# Minibinder variants against an FCD domain-containing protein

The target is an FCD domain-containing protein: MCDMLRYNQGNRGRTPPMTDASVPARSTLEYVVDSLRQAILSGRLVPGQRLVEADLTRELGVSRGPVRESFRRLSAEGLVESIPNQTTMVKRYSHLEMKELFEVRAALEALAAGRAARRMDEACVRERFLKATQPIWEDHHAMSPAAYFEENRRFHQAIADECGNAKLSDFIGRLQLPMLMFQLGNAIHGEALQESVNEHRLIAQAIVSGDADKSAQLMRDHLIRASEFIDRMPADTFRP

Starting minibinder: MRLSFSLQLRLGERLVEFLEREAEETGLPMYSKSALERFREYAIEQGDPELERYAYELYRRIFGR

The two are predicted to dock like this:
Amino acid sequence: MCDMLRYNQGNRGRTPPMTDASVPARSTLEYVVDSLRQAILSGRLVPGQRLVEADLTRELGVSRGPVRESFRRLSAEGLVESIPNQTTMVKRYSHLEMKELFEVRAALEALAAGRAARRMDEACVRERFLKATQPIWEDHHAMSPAAYFEENRRFHQAIADECGNAKLSDFIGRLQLPMLMFQLGNAIHGEALQESVNEHRLIAQAIVSGDADKSAQLMRDHLIRASEFIDRMPADTFRP
Amino acid sequence: MRLSFSLQLRLGERLVEFLEREAEETGLPMYSKSALERFREYAIEQGDPELERYAYELYRRIFGR
């Protein structure tokens, strides 16, 4: 009920999702960005791998302008690293960069979890949150690391989306960089994956119960544990 | 001679398949130095010159000088 009122009114400035051939043709720039993003996120282009403009213009059948602009856009998304007057590469995070990102995430996402908990007495907020986080309750025994990382991203964003602070939600979204999660992706499996899912469930329960202090503490502890996990990974996982 | 972008994508799919199996069996991160070293060995065993070149260039680019 609450979601219907919000969806109806909030749809004025947005095109409904299109699932069929009615989707407008992509611009040359969007085509290049989408092609590269898909290749990077699927692992077909590897962290640290060089991207060469000449190869891309030839192989994608486009001019250099869209390619250069795609590099700027993908760099802003944290998927590539472009050094002025130097090569563009698929982003590869250092150990320090990952630790710094988790430190910021722990502070911001703990704040968001506590704020979301205080809003659970609003029926629309509660219903959206429960719907967005529902997948954490499904069976995870056969879940691939890649599927887990997408669920993880969506779980954290659902909390941020309901925190009632649009700037905080925006910053949290920017900190969930796909390449950081992909670079770590295969390391989270088995018991470690199950432990992470159990932590998500505890956080969600604390939020739904309206316990702001517990929600913030559980989220902070969760991200501190994730940060400590990267300390156990081989040093050559990271850019020096 | 550089491998074409399209060929790199096809060889990248073979890399991902290999690394996912290795990660499941070993518990090591997919893009660790040791995992890429094993991929180079695998490429040699396959007797595929394009895969060997891809594996060598990838390793050198990420970990080499």

All structures and binding outcomes here are computed predictions, not measurements.

The first variant makes F5L and L9Y in helix 1 of the starting design, the initial reference. Binder Phe5 lies against target Leu36, Leu45, Leu56, Glu59 and Leu60, and binder Leu9 against target Leu45. The pair is predicted to be deleterious and is dropped. No reliable bound arrangement emerges. Leucine may underfill the hydrophobic patch, or tyrosine may crowd it.

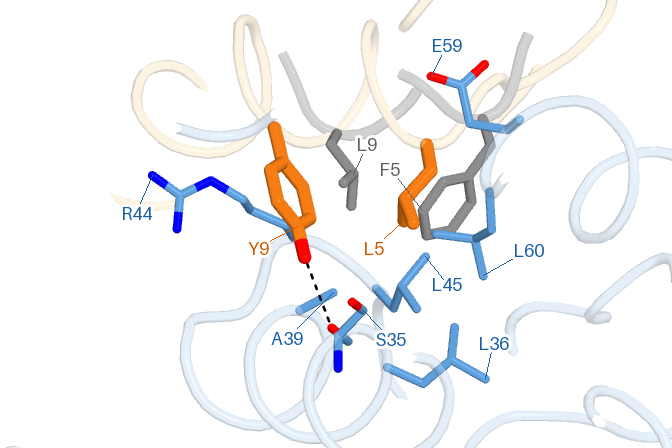
F5L and L9Y, with old side chains in gray, new ones in orange and target residues, including Leu36, Leu45 and Leu60, in blue. In every panel, a dashed line is a polar contact in that particular model; a bond that most other predictions lack is treated as absent in the text.

A23S, L28H, M30Q and L58F come together. Binder Ala23 in helix 1 and Leu28 and Met30 in the following loop all contact target Asn186, while Leu58 in helix 3 touches target Val46 and Gln49. This variant is expected to be a weaker binder and is discarded. It cannot be placed confidently on the target. Making three nonpolar side chains polar may be responsible, but no mutation is isolated.

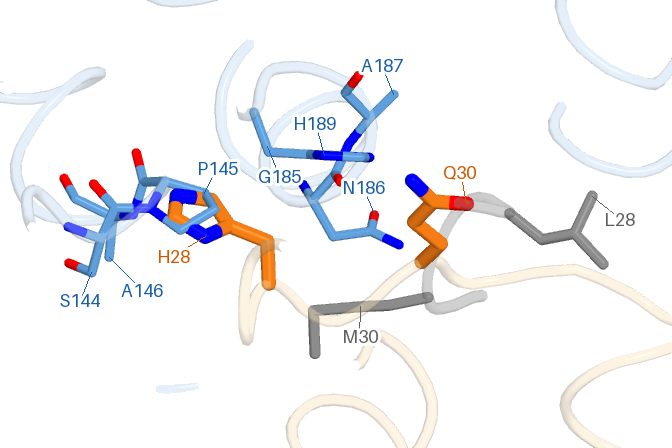
L28H and M30Q, overlaid on the reference pose, near target Gly185, Asn186 and Ala187.

V16T changes a helix 1 residue that rests on target Gly43. The mutation is predicted to be beneficial, and the variant becomes the reference. Thr16 keeps the packing and adds a hydrogen bond to the Gly43 backbone, although binder Tyr31 loses its own bond there. Threonine probably suits this spot because it offers an exposed backbone a hydroxyl while keeping valine's shape.

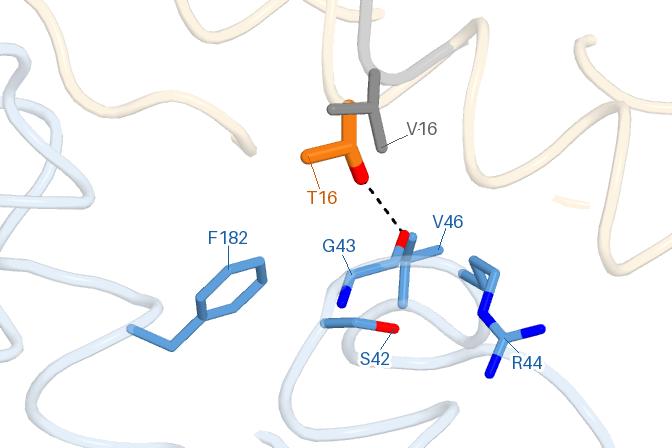
V16T beside target Ser42, Gly43 and Arg44.

E57Q and L58Y alter helix 3, where Glu57 has no stable target contact and Leu58 meets target Val46 and Gln49. A stronger binder is expected, and both are carried forward. Tyr58 stays on Val46 and hydrogen bonds to the backbone of target Pro47, while Gln57 remains out of contact. The new bond is the likelier explanation, though the mutations are not tested separately.

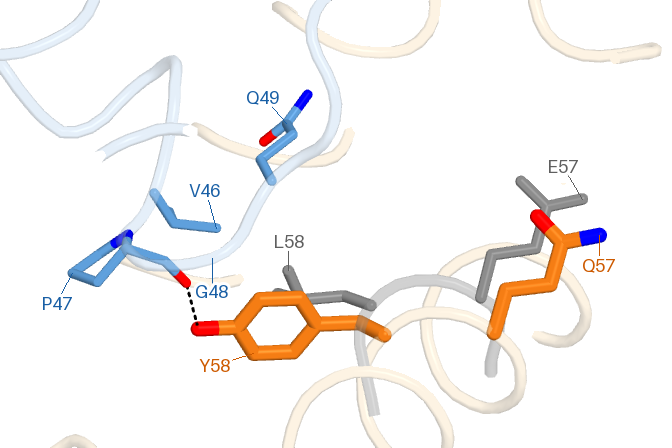
L58Y and E57Q with target Val46, Pro47, Gly48 and Gln49.

A23L enlarges the helix 1 alanine that touches target Asn186. It is predicted to be beneficial and joins the reference. Leu23 reaches target Ala187 and His189, and its backbone hydrogen bonds to His189. The longer side chain seems to fill space beside this target loop that alanine leaves open.

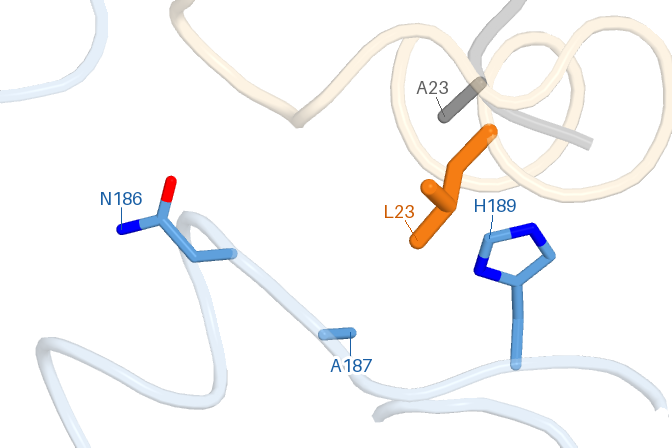
A23L beside target Asn186, Ala187 and His189.

The next variant combines S6K, L23Y and M30V. In the reference, binder Ser6 hydrogen bonds to target Glu59, Leu23 contacts target Ala187 and His189, and Met30 lies on target Leu184 and Gly185. The set is predicted to be deleterious and is not kept. Lys6 still engages Glu59, but Tyr23 has no lasting contact, and Val30 shifts to target Met233 and Pro234. Losing both holds on one target segment plausibly explains the result.

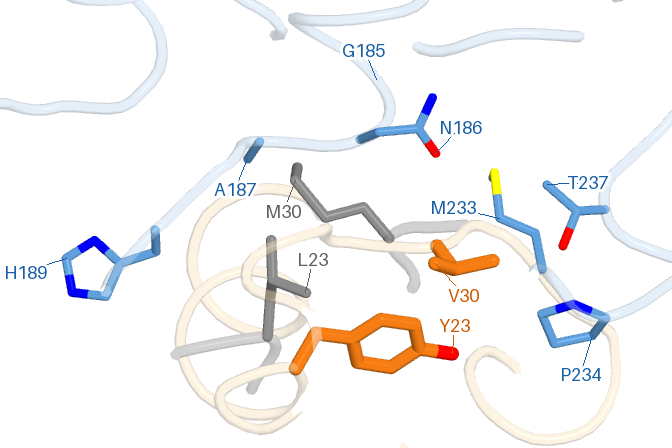
L23Y and M30V with target Gly185, Ala187, His189, Met233 and Pro234.

R61Q replaces a helix 3 arginine that touches target Arg50 and Met89, bringing two positive charges close. The prediction is neutral, so the reference stands. Gln61 stays against Arg50 and hydrogen bonds to the backbone of target Gly48. Losing the Met89 contact may offset the new bond and the relief of repulsion.

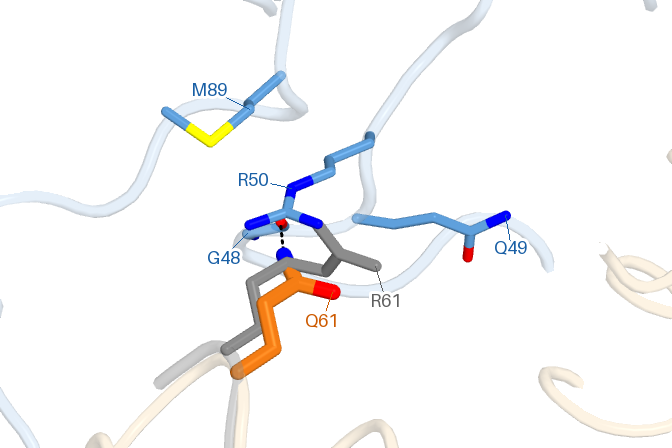
R61Q near target Gly48, Arg50 and Met89.

E13Y and M30H change a helix 1 glutamate lying on target Arg44 and the loop methionine on target Leu184 and Gly185. The variant is expected to bind more weakly and is set aside. Tyr13 still touches Arg44, while His30 turns to target Gln183 and Asn186 and loses a backbone hydrogen bond with Gly185. A rigid polar ring may fit less well than flexible methionine, though removing the acid near Arg44 could also matter.

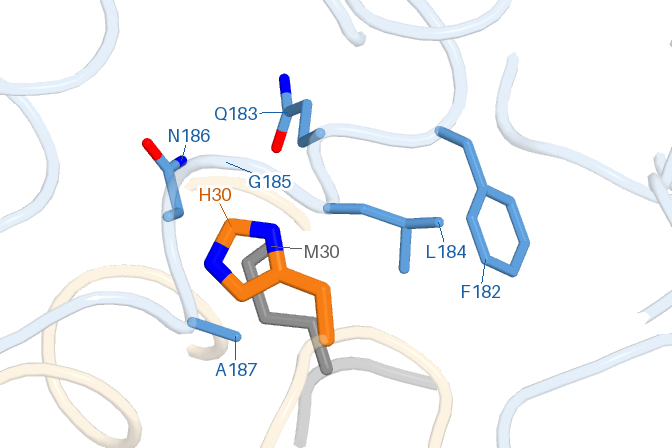
M30H beside target Gln183, Leu184, Gly185 and Asn186.

E20Q and P29S involve binder Glu20 in helix 1, which grazes target Ala146, and binder Pro29 in the loop, which rests on target Pro234. Together they are predicted to be neutral and are not adopted. Both contacts persist, suggesting that neither depends on the original side chain.

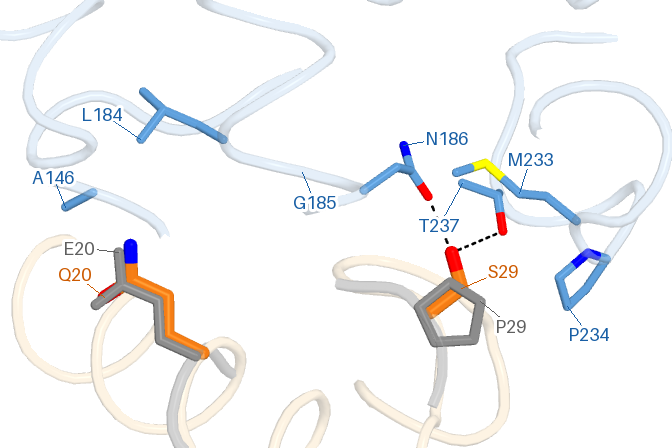
P29S and E20Q with target Ala146, Asn186 and Pro234.

Y58W replaces the binder tyrosine that sits on target Val46 and bonds to the Pro47 backbone. A much weaker binder is expected, so tyrosine stays. Trp58 covers target Val46, Pro47 and Gln49 but lacks the hydrogen bond. Broader packing apparently cannot replace a well-placed hydroxyl.

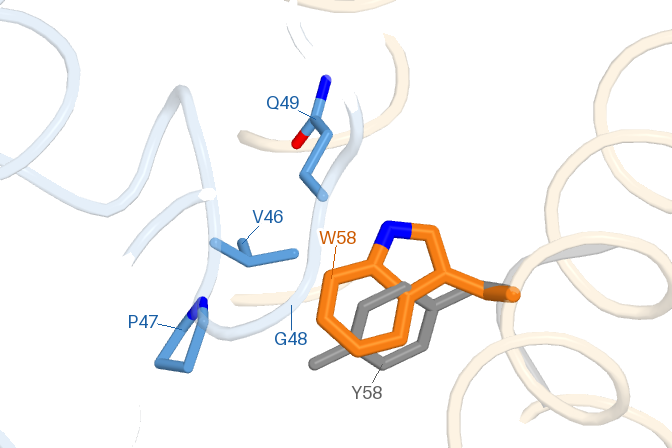
Y58W beside target Val46, Pro47 and Gln49.

Y58V puts a small branched residue at the same site by target Val46 and Pro47. This is predicted to be strongly deleterious and is rejected. Val58 only brushes Val46 and makes no bond to Pro47. With the leucine and tryptophan results, this suggests that the site rewards both reach and a suitably placed hydrogen bond donor.

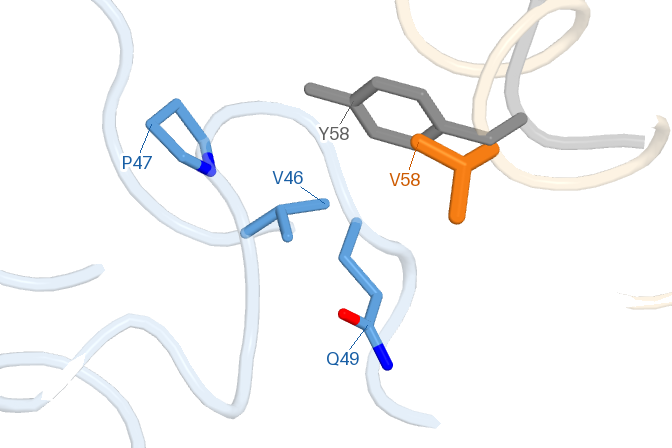
Y58V beside target Val46, Pro47 and Gln49.

S6N, P29S and F63E are made together. Binder Ser6 bonds to target Glu59, Pro29 rests on target Pro234, and Phe63 in helix 3 skims target Asp236. The variant is expected to be a far weaker binder and is dropped. Asn6 keeps a bond to Glu59, Ser29 makes only faint contacts, and Glu63 has no stable partner. Since P29S was tolerated earlier, repulsion between Glu63 and Asp236 is one possibility, but the contacts do not clearly explain so large a loss.

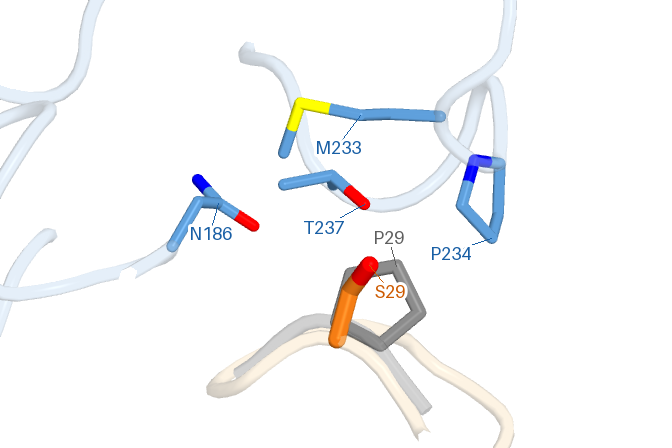
P29S near target Asn186, Met233, Pro234 and Thr237.

Y54F removes the hydroxyl from a helix 3 residue in marginal contact with target Val46 and Gln49. It is predicted to be neutral, leaving the reference unchanged. Phe54 just reaches Gln49, and the hydroxyl appears dispensable at this edge of the interface.

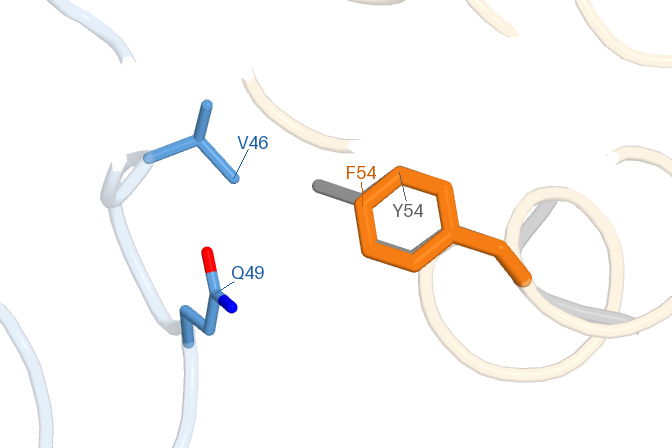
Y54F near target Val46 and Gln49.

G12Y adds a large ring to helix 1 where glycine lightly touches target Gly43, Arg44 and Val46. The predicted effect is strongly deleterious, and glycine is retained. No dependable complex is obtained. The helix probably runs too close to the target loop to leave room for tyrosine.

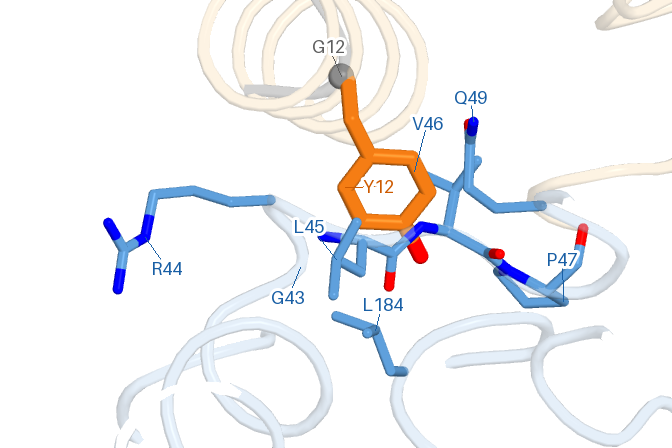
G12Y, overlaid on the reference pose, near target Gly43, Arg44 and Val46.

E13K, R61Q and I62L change binder Glu13 on target Arg44, Arg61 on target Arg50 and Met89, and Ile62 on target Arg92. The combination is predicted to be beneficial and becomes the reference. Lys13 still lies on Arg44, Gln61 bonds to the backbone of target Gly48 and touches target Gln49 and Arg50, and Leu62 adds contact with Gly48. Binder Met30 moves to target Asn186, pairing backbone to backbone. R61Q alone was neutral, so the gain likely needs at least one of its companions, perhaps through a closer fit around Gly48.

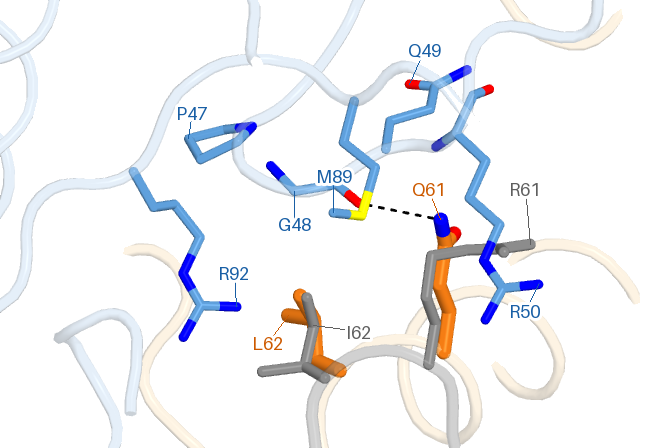
R61Q and I62L with target Gly48, Gln49, Arg50 and Arg92.

I44V shortens a helix 2 residue that has no persistent target contact. Predicted binding is about the same, and the mutation is not kept. Val44 is also away from the target, which probably explains the indifference.

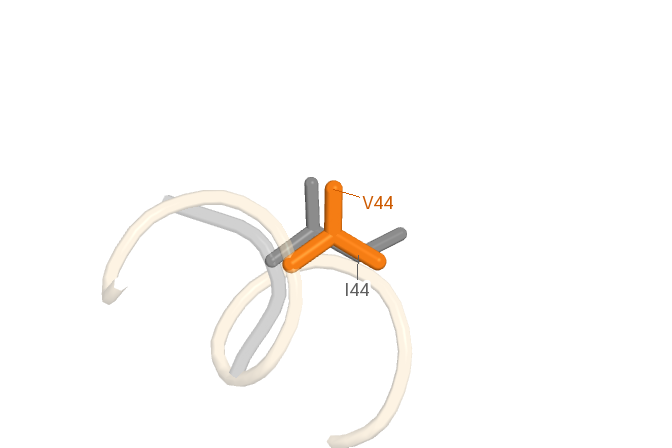
I44V, with no target residue close enough to draw.

S6A, P29A, S34E and R53V form another variant. Binder Ser6 bonds to target Glu59 and Pro29 touches target Ala187 and Pro234, while binder Ser34 in helix 2 and Arg53 in helix 3 lack stable target contacts. The variant is expected to be a stronger binder, and all four are kept. Ala6 loses the hydrogen bond, Ala29 preserves the packing, and Glu34 and Val53 gain no partners. The contacts do not explain the improvement, which might come from the binder's own fold or charge.

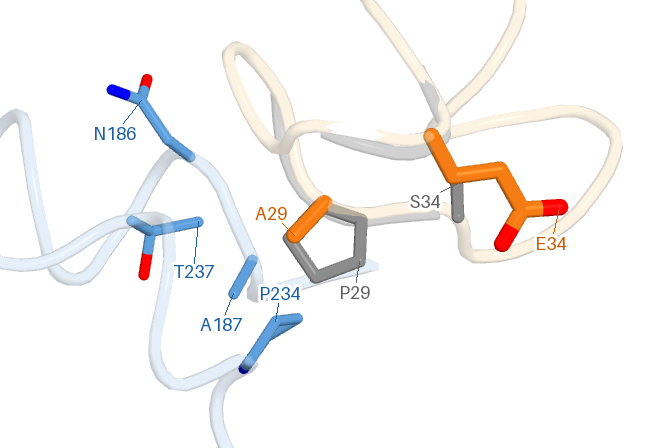
P29A and S34E with target Asn186, Ala187, Pro234 and Thr237.

That variant is the best overall and is expected to be a much stronger binder than the starting design. It carries S6A, E13K, V16T, A23L, P29A, S34E, R53V, E57Q, L58Y, R61Q and I62L.

Final sequence: MRLSFALQLRLGKRLTEFLERELEETGLAMYSKEALERFREYAIEQGDPELEVYAYQYYRQLFGR

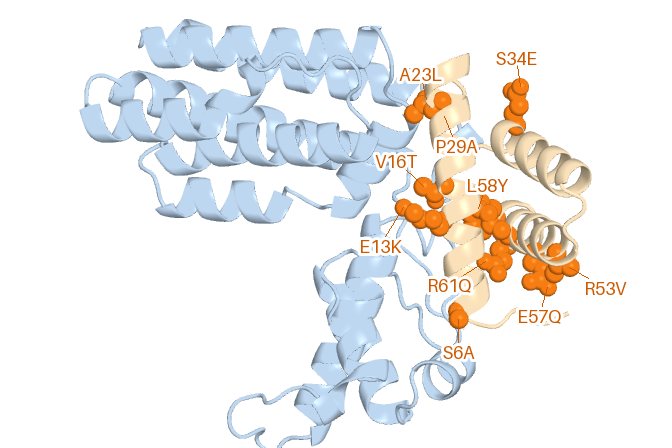
The final complex, with the target in pale blue, the binder in pale orange and side chains that differ from the start as orange spheres.

The predictions favor a binder that packs along the target loop from Gly43 to Arg50 and hydrogen bonds to its backbone. The clearest preferences are threonine at binder position 16, facing target Gly43, and tyrosine at 58, facing target Val46 and Pro47. Binder Gln61, which ends up bonded to the Arg50 backbone, and Leu62 extend this surface, though they are favored only as part of a combination.

Nonpolar side chains hold the flanks in the models. Binder Phe5 and Leu9 cover the patch around target Leu45, and binder Leu23 and Met30 hold the segment around target Asn186, with Leu23 the only one of these supported by a single mutation. Binder Arg2, Gln8, Tyr31 and Lys33 also contact the target but are never varied, while positions 20, 29, 44 and 54 tolerate the substitutions tried. The predictions argue against a bulky residue at binder position 12 and against tryptophan or valine at 58. Less certainly, because the mutations come in groups, they disfavor leucine at 5 with tyrosine at 9, serine or tyrosine at 23, and glutamine, valine or histidine at 30.